Minibinder substitutions against a Bacteroides UpxY family transcription antiterminator

Target sequence: MYWYAARTRANQEISVRESLQRLEVIHFLPTRFVTRVYSDRRKRVEVPVISSLIFVKCTKQEAFDLVKNYSLKLSYIKDFLTGSLLVVPDHQMENFMMAMQTSSEFVQQCDEILAKGDRVRVIKGDFTGFEGEMIRLDGKTHVILRIPQIVTISIKIPRSHLQKIAPARVENTCKTKTL

Starting binder sequence: MTDEEALKFIERVLGIPIEDIIKIISLGDIFVYQLFLALGKKNLSDDDYYDFVVTLNDLLVKKYKEYDEKNQ

In silico complex, binder last:
Amino acid sequence: MYWYAARTRANQEISVRESLQRLEVIHFLPTRFVTRVYSDRRKRVEVPVISSLIFVKCTKQEAFDLVKNYSLKLSYIKDFLTGSLLVVPDHQMENFMMAMQTSSEFVQQCDEILAKGDRVRVIKGDFTGFEGEMIRLDGKTHVILRIPQIVTISIKIPRSHLQKIAPARVENTCKTKTL
Amino acid sequence: MTDEEALKFIERVLGIPIEDIIKIISLGDIFVYQLFLALGKKNLSDDDYYDFVVTLNDLLVKKYKEYDEKNQ
């Protein structure tokens, strides 16, 4: 079984999730609640955090059956280098789900172009165990998570919660000999 | 939608020919693909963005396959 990413049309994300729930298919649709004001009343409305994106964990055959046999309104993201369905590695999916479920207010879709920075691990707070690239945006520290061909997100995390993960180097090994 | 209509749509949104897109991606620079998605997201409505993303993915699969077969 693998994680696959799929697109839906806008405003169909939640209905597709409900169909997946009824079919007992493992899936992930990150949502948050926002307050809408109608005249003199307030209503909480569930909305997707990332528009038009949903993930399913299943076999390849099950992924095709969902569209063909169950008529779910999904368009799977293909790896254009191979022509096959794009598989999201479990560790990327686990990090993504942790980020979205912990506190969506600190997570935002990033228009990632050339963000480059040190590899870091989160060692404190709600995002502990998260790994990514540390960058500075508007004077604030962010950690970037990339899911190739699908999405890039940034997470606002205090620098004090981050530990640099350096690639192994002979000189760095010599310099860290005090461990 | 025909392949010609898809090509015209993608090239209009991105402002570059699909052949240049394929060339860049065939060099293995996946970050440029994420740039293309970000440009579509910033410049399109949610419904148009869906059409853009699905169309781009399908077109790239077809065009890269043609490119790979041609260069075998």

The target is a UpxY family transcription antiterminator from Bacteroides, or possibly one domain of it, and the binder has 72 residues. The site on the target consists mostly of loops: R7 to A10, S51 and S52, S75 to L81, G83, C110 to I113, and P148 and Q149. Strands contribute Q109, R146 and I150.

All structures and outcomes here are computed, and none has been checked by experiment. Each trial makes substitutions in the reference, meaning the best binder so far. The first reference is the starting design, which the model cannot place on the target with confidence.

Trial 1. What happens with F31→K + V54→D, in binder helices 3 and 4 respectively?

Result: The variant underperforms in silico, and the starting design remains the reference. Two hydrophobic side chains become charged, which is generally costly wherever they must be buried. Neither design has a dependable position on the target, however, so contacts cannot explain the decline.

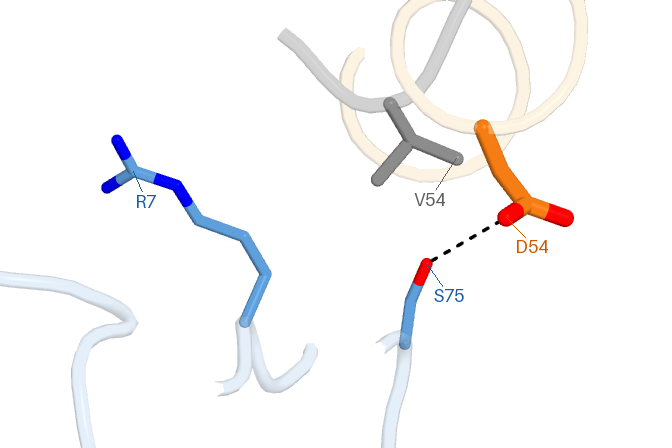
V54→D beside target R7 and S75, with the old side chain gray, the new one orange and target residues blue, as in all close-ups. These views use one predicted model apiece and draw its polar contacts as dashes; some don't hold up in repeat predictions, and the text doesn't count them.

Trial 2. How does L37→M + D47→K + Y50→H fare?

Result: By the model, this binder is less likely to bind, and it is set aside. Helix 3 receives a more flexible hydrophobic residue, while helix 4 has a charge reversed and an aromatic ring made smaller. The placement stays uncertain, and no single substitution can be blamed.

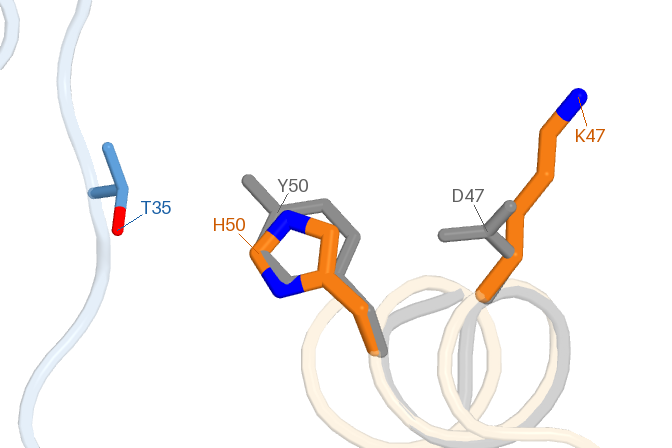
Y50→H and D47→K with target T35, the old binder superimposed on the new pose.

Trial 3. What is the effect of Q34→L + Y50→F + L60→F + Y64→H?

Result: The combination underperforms the starting design in silico and is dropped. It removes an amide from helix 3 and a hydroxyl from binder position 50, and rearranges the aromatic bulk farther along helix 4. With no reliable complex to inspect, the cause is unknown.

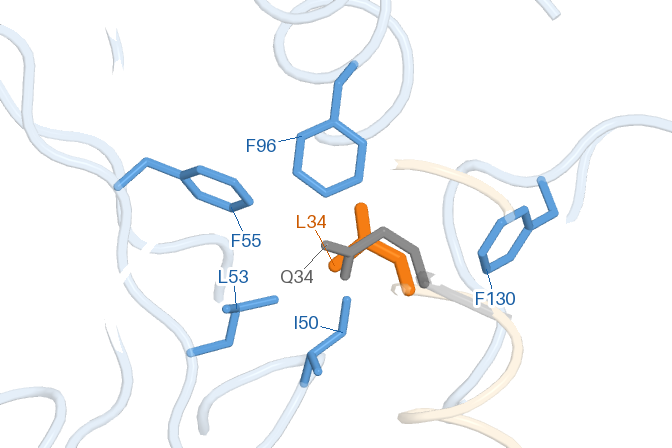
Q34→L with target I50, L53, F55, F96 and F130, the old binder superimposed on the new pose.

Trial 4. What follows from F31→E + Y33→F + L35→Q + N57→Q?

Result: The modelled interface improves, and all four substitutions enter the new reference. The binder now has a defined position. In helix 4, Q57 hydrogen-bonds to the backbone of target Y76 and K78 and rests against I77 and K78. In helix 3, F33 meets target F80, Q35 lies against target I113, and E31 only grazes target I113 and L114. An amide suits exposed loop backbone because it can both donate and accept hydrogen bonds, but the gain belongs to the whole set.

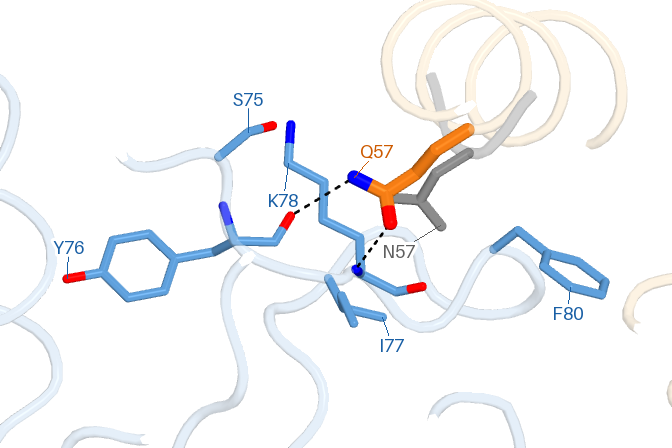
N57→Q beside target Y76, I77, K78 and F80.

Trial 5. How does Q57→N + Y64→I, both in helix 4, compare?

Result: It outperforms the reference in silico by a wide margin and replaces it. The shorter N57 gives up the bond to target Y76 but keeps the K78 backbone bond and the packing against I77 and K78. Binder position 64 shifts its contact from target L81 to F80. Elsewhere, binder F33, L60 and V61 gain contacts with target Q149, F80 and K78 respectively, while binder I30 leaves target Q149 and V61 leaves target G83. Closer packing around F80 may explain the gain, though the two substitutions cannot be separated.

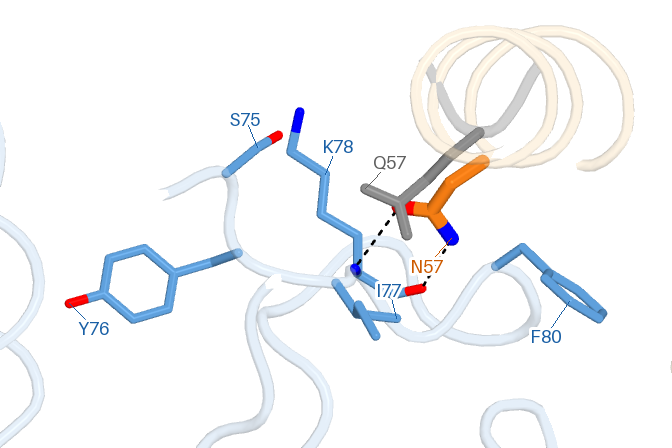
Q57→N beside target Y76, I77, K78 and F80.

Trial 6. What comes of F33→M + Y50→Q, which replaces a ring in each of helices 3 and 4?

Result: The modelled interface deteriorates sharply, so the reference stands. Binder F33 normally lies against target F80 and Q149, and Y50 covers target R7, T8 and R9. Without them, the model no longer settles on a placement. Flexible chains probably replace these broad, flat surfaces poorly, although either loss could dominate.

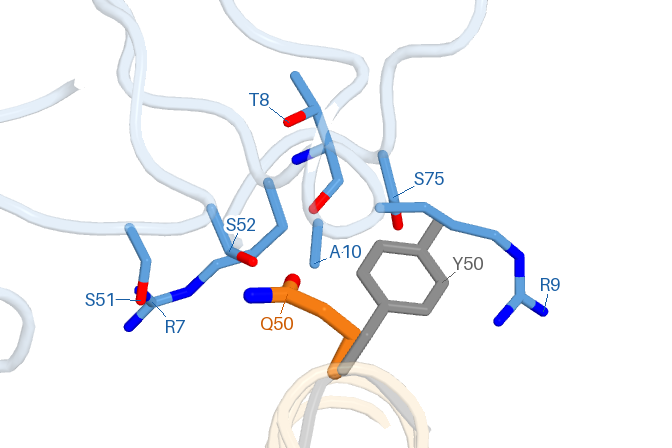
Y50→Q near target R7, T8, R9 and S52, the variant superimposed on the earlier design's pose.

Trial 7. Where does A38→D + K41→R + Y50→F + I64→L leave the binder?

Result: It is less likely to bind, by the model, and nothing is carried forward. In helix 3, D38 still touches target D111, as alanine does, but brings two negative charges together. R41 hydrogen-bonds to target Q109, where lysine reaches S51. In helix 4, F50 keeps the contacts with target R7 to R9 and adds S75, and L64 stays on target F80. Repulsion at D111 is the most plausible cause, but it is not tested alone.

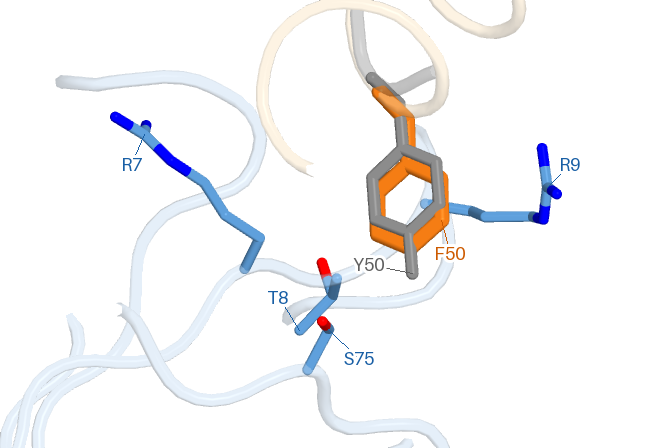
Y50→F beside target R7, T8, R9 and S75.

Trial 8. What does Q34→S do on its own in helix 3?

Result: The variant performs about the same in silico, and glutamine stays. Binder Q34 leans on target V151, whereas the small serine hydrogen-bonds to target T152. Binder I30 and E31 also pick up contacts with target P148 and R146 respectively. The new interactions seem roughly to offset the lost packing.

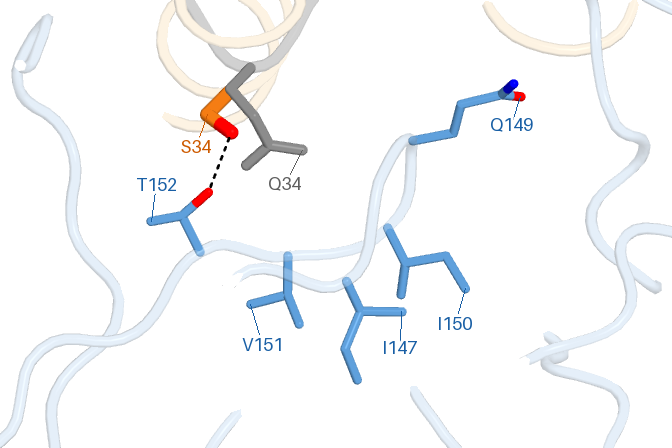
Q34→S beside target Q149, V151 and T152.

Trial 9. How does the model respond to F33→Y in helix 3?

Result: The modelled interface is essentially unchanged, and the reference keeps phenylalanine. Either ring sits against target F80 and Q149, suggesting that the ring matters here and the hydroxyl is simply tolerated. Added contacts from binder I30 to target Q149 and from binder E31 to target I113 bring no clear benefit.

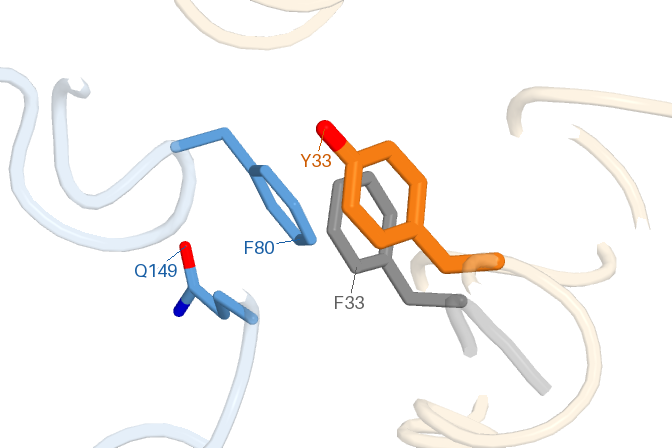
F33→Y beside target F80 and Q149.

Trial 10. What is the effect of Q34→N, which shortens the side chain by one carbon?

Result: The binder is more likely to bind, by the model, and becomes the reference. N34 retains the contact with target V151 and adds hydrogen bonds to T152 and to the backbone of I147, Q149, I150 and V151. Binder I30, E31 and L37 also gain contacts with target Q149, R146 and I150 respectively. As the only substitution, N34 earns the credit. Its amide appears to sit at a suitable distance from backbone groups that neither glutamine nor serine engages.

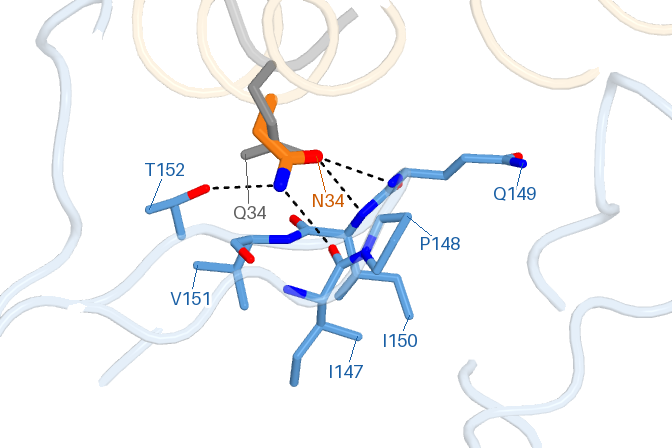
Q34→N beside the target segment from I147 to T152.

Trial 11. How does N34→L + L60→F + I64→Y fare?

Result: It underperforms heavily in silico and is discarded. Leucine cannot make the side-chain hydrogen bonds that binder N34 offers the target segment around Q149. Meanwhile, binder L60 and I64, both against target F80, grow into aromatic residues. No trustworthy complex emerges, so lost bonding and added bulk both remain possible explanations.

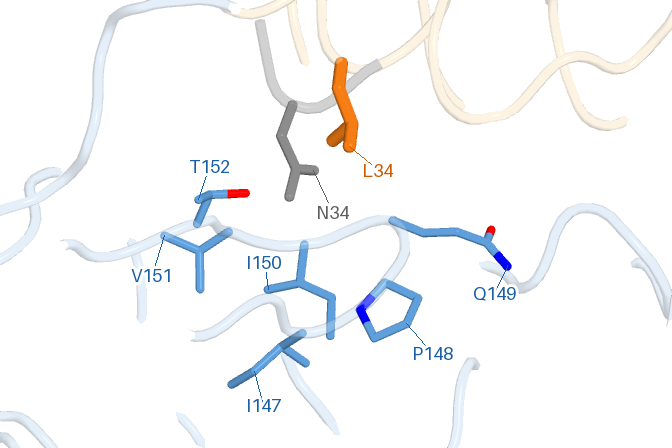
N34→L, one of three substitutions, with target I147 to T152.

Trial 12. What about N34→L + I64→Y, with binder L60 left in place?

Result: Again the variant is far less likely to bind, by the model, and the reference holds. Its position on the target is just as unresolved, so the decline does not require F60. Losing the N34 hydrogen bonds may be responsible in this setting, but this pair does not separate that from the change beside target F80.

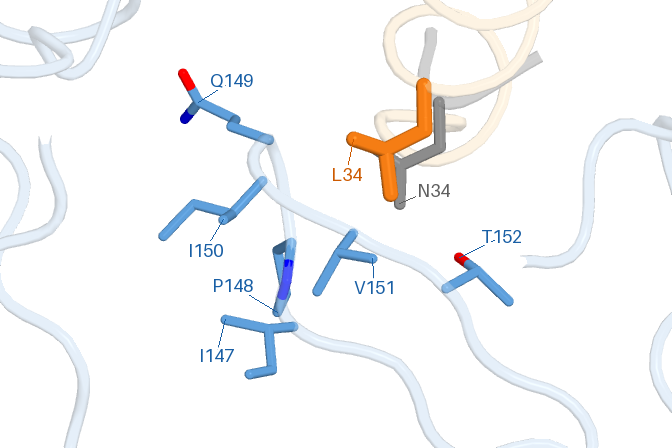
N34→L, one of two substitutions, with target I147 to T152.

Trial 13. What happens with F33→Y + L60→F + I64→Y?

Result: This set outperforms the reference in silico and is carried forward. Binder Y33 keeps its contacts with target F80 and Q149, F60 stays on target F80, and Y64 spans target F80 and L81. Binder L37, L39 and K41 gain contacts with target Q149, I113 and D111 respectively, while binder I25, I30 and E31 lose theirs with target F80, Q149 and R146. An aromatic cluster around F80 plausibly helps. F60 and Y64 also occur in trial 11, so that decline must depend on the residues at binder positions 33 and 34.

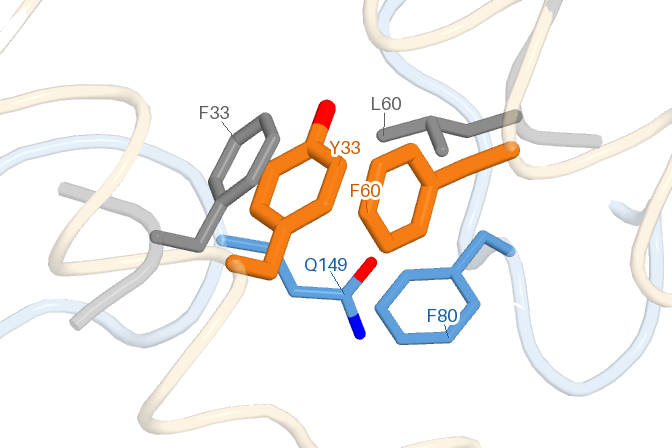
F33→Y and L60→F beside target F80 and Q149.

Trial 14. How does I30→P + N34→L + Q35→L + V53→A compare?

Result: The two designs are about level in silico, so the reference is retained. In helix 3, P30 touches target Q149 in place of F80 and L81. L34 trades the hydrogen bond to the target Q149 backbone for packing along Q149, I150 and V151. Binder L35 stays on target I113, and A53 in helix 4 stays on target R7. Binder D46 and Y50 gain contacts with target A10 and S75, while binder L37 and L39 lose their packing. Leucine at position 34 is therefore tolerated in this company, perhaps because neighboring changes let packing stand in for hydrogen bonding.

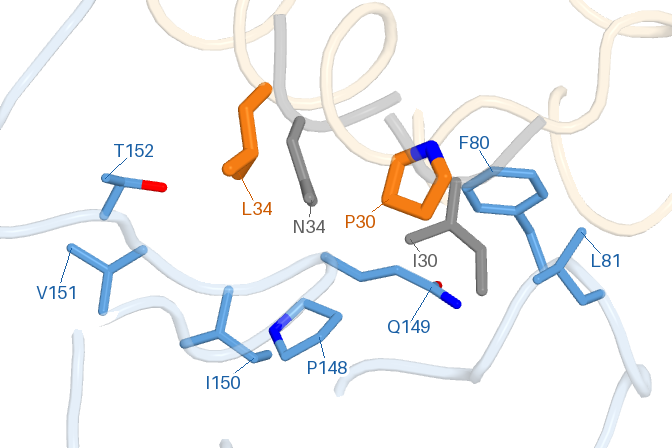
I30→P and N34→L with target F80, L81 and P148 to T152.

Trial 15. What follows from N34→W + L37→N, both in helix 3?

Result: The modelled interface deteriorates, and neither substitution is kept. The bulky W34 loses the bond to the target Q149 backbone, lying instead against C110, D111, E112 and T152 and hydrogen-bonding to T152. N37 gives up leucine's packing on target Q149 and I150 and merely brushes R7. Elsewhere, gains include a salt bridge from binder D58 to target K78, but binder L39, K42 and Y49 lose contacts with target I113, D111 and Q109 respectively. The new interactions apparently fail to repay those lost.

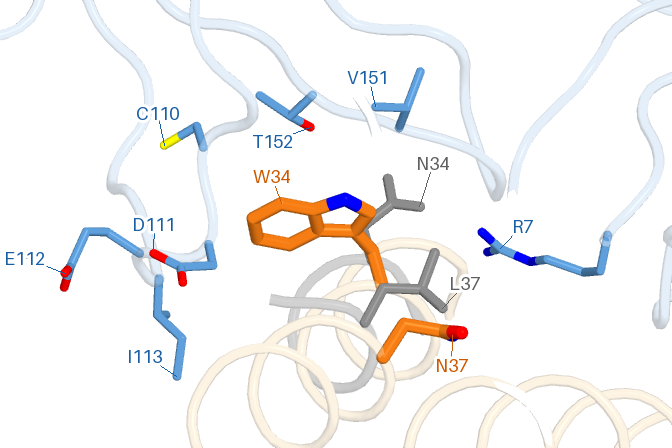
N34→W and L37→N with target R7, C110 to I113, V151 and T152.

Trial 16. What does D46→T + V61→W do in helix 4?

Result: By the model, binding becomes much less likely, and the reference is unchanged. Binder D46 only skims target A10, S51 and S52, whereas V61 nestles against target K78 and F80. The variant cannot be placed reliably. Tryptophan may be too large for the space that valine fills, although an effect of T46 cannot be excluded.

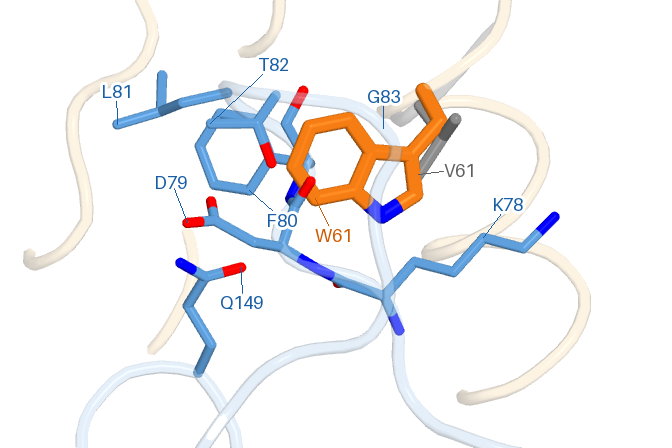
V61→W near target K78 to G83 and Q149, the variant superimposed on the earlier design's pose.

Trial 17. How does L39→Q in helix 3 fare?

Result: The variant is about as likely to bind, by the model, and leucine stays. Both side chains rest against target I113, which suggests that this contact does not need a strictly hydrophobic partner.

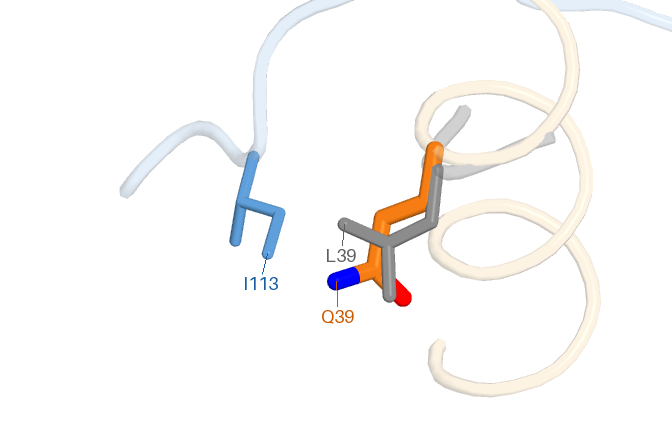
L39→Q beside target I113.

The best design overall comes from trial 13. It far outperforms the starting design in silico and has a confidently predicted interface. Its net substitutions are F31→E + Q34→N + L35→Q + L60→F, since Y33, N57 and Y64 have returned to their starting identities.

Final binder sequence: MTDEEALKFIERVLGIPIEDIIKIISLGDIEVYNQFLALGKKNLSDDDYYDFVVTLNDLFVKKYKEYDEKNQ

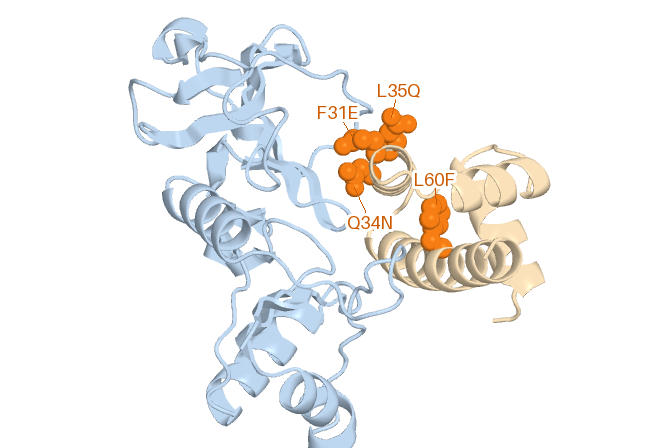
The whole final complex, with the target pale blue, the binder pale orange and side chains that differ from the start as orange spheres.

The predictions favor a binder whose helices 3 and 4 surround target F80 and L81 with aromatic and hydrophobic side chains: rings at positions 33, 60 and 64, supported by I30 and a compact V61. They also favor short amides facing exposed backbone, with binder N34 at target Q149 and binder N57 at target K78. Only the benefit of N34 is shown by a single substitution, and even that residue is replaceable in one setting.

Around this core, the favored design lays binder Y50 across target R7 to R9, L37 against target Q149 and I150, and a small, neutral A38 beside target D111. Binder D51 and K42 form salt bridges with target R9 and E112, and binder Y49 hydrogen-bonds to target Q109, though none of these three is varied. Binder positions 35 and 39, on target I113, appear to accept leucine or glutamine.

The changes to avoid are inferred from combined substitutions, so they are less certain. The predictions disfavor an acid facing target D111, losing the rings at binder positions 33 and 50 together, tryptophan at 34 or 61, a short polar residue at 37, and removing the amide at 34 without packing to replace it.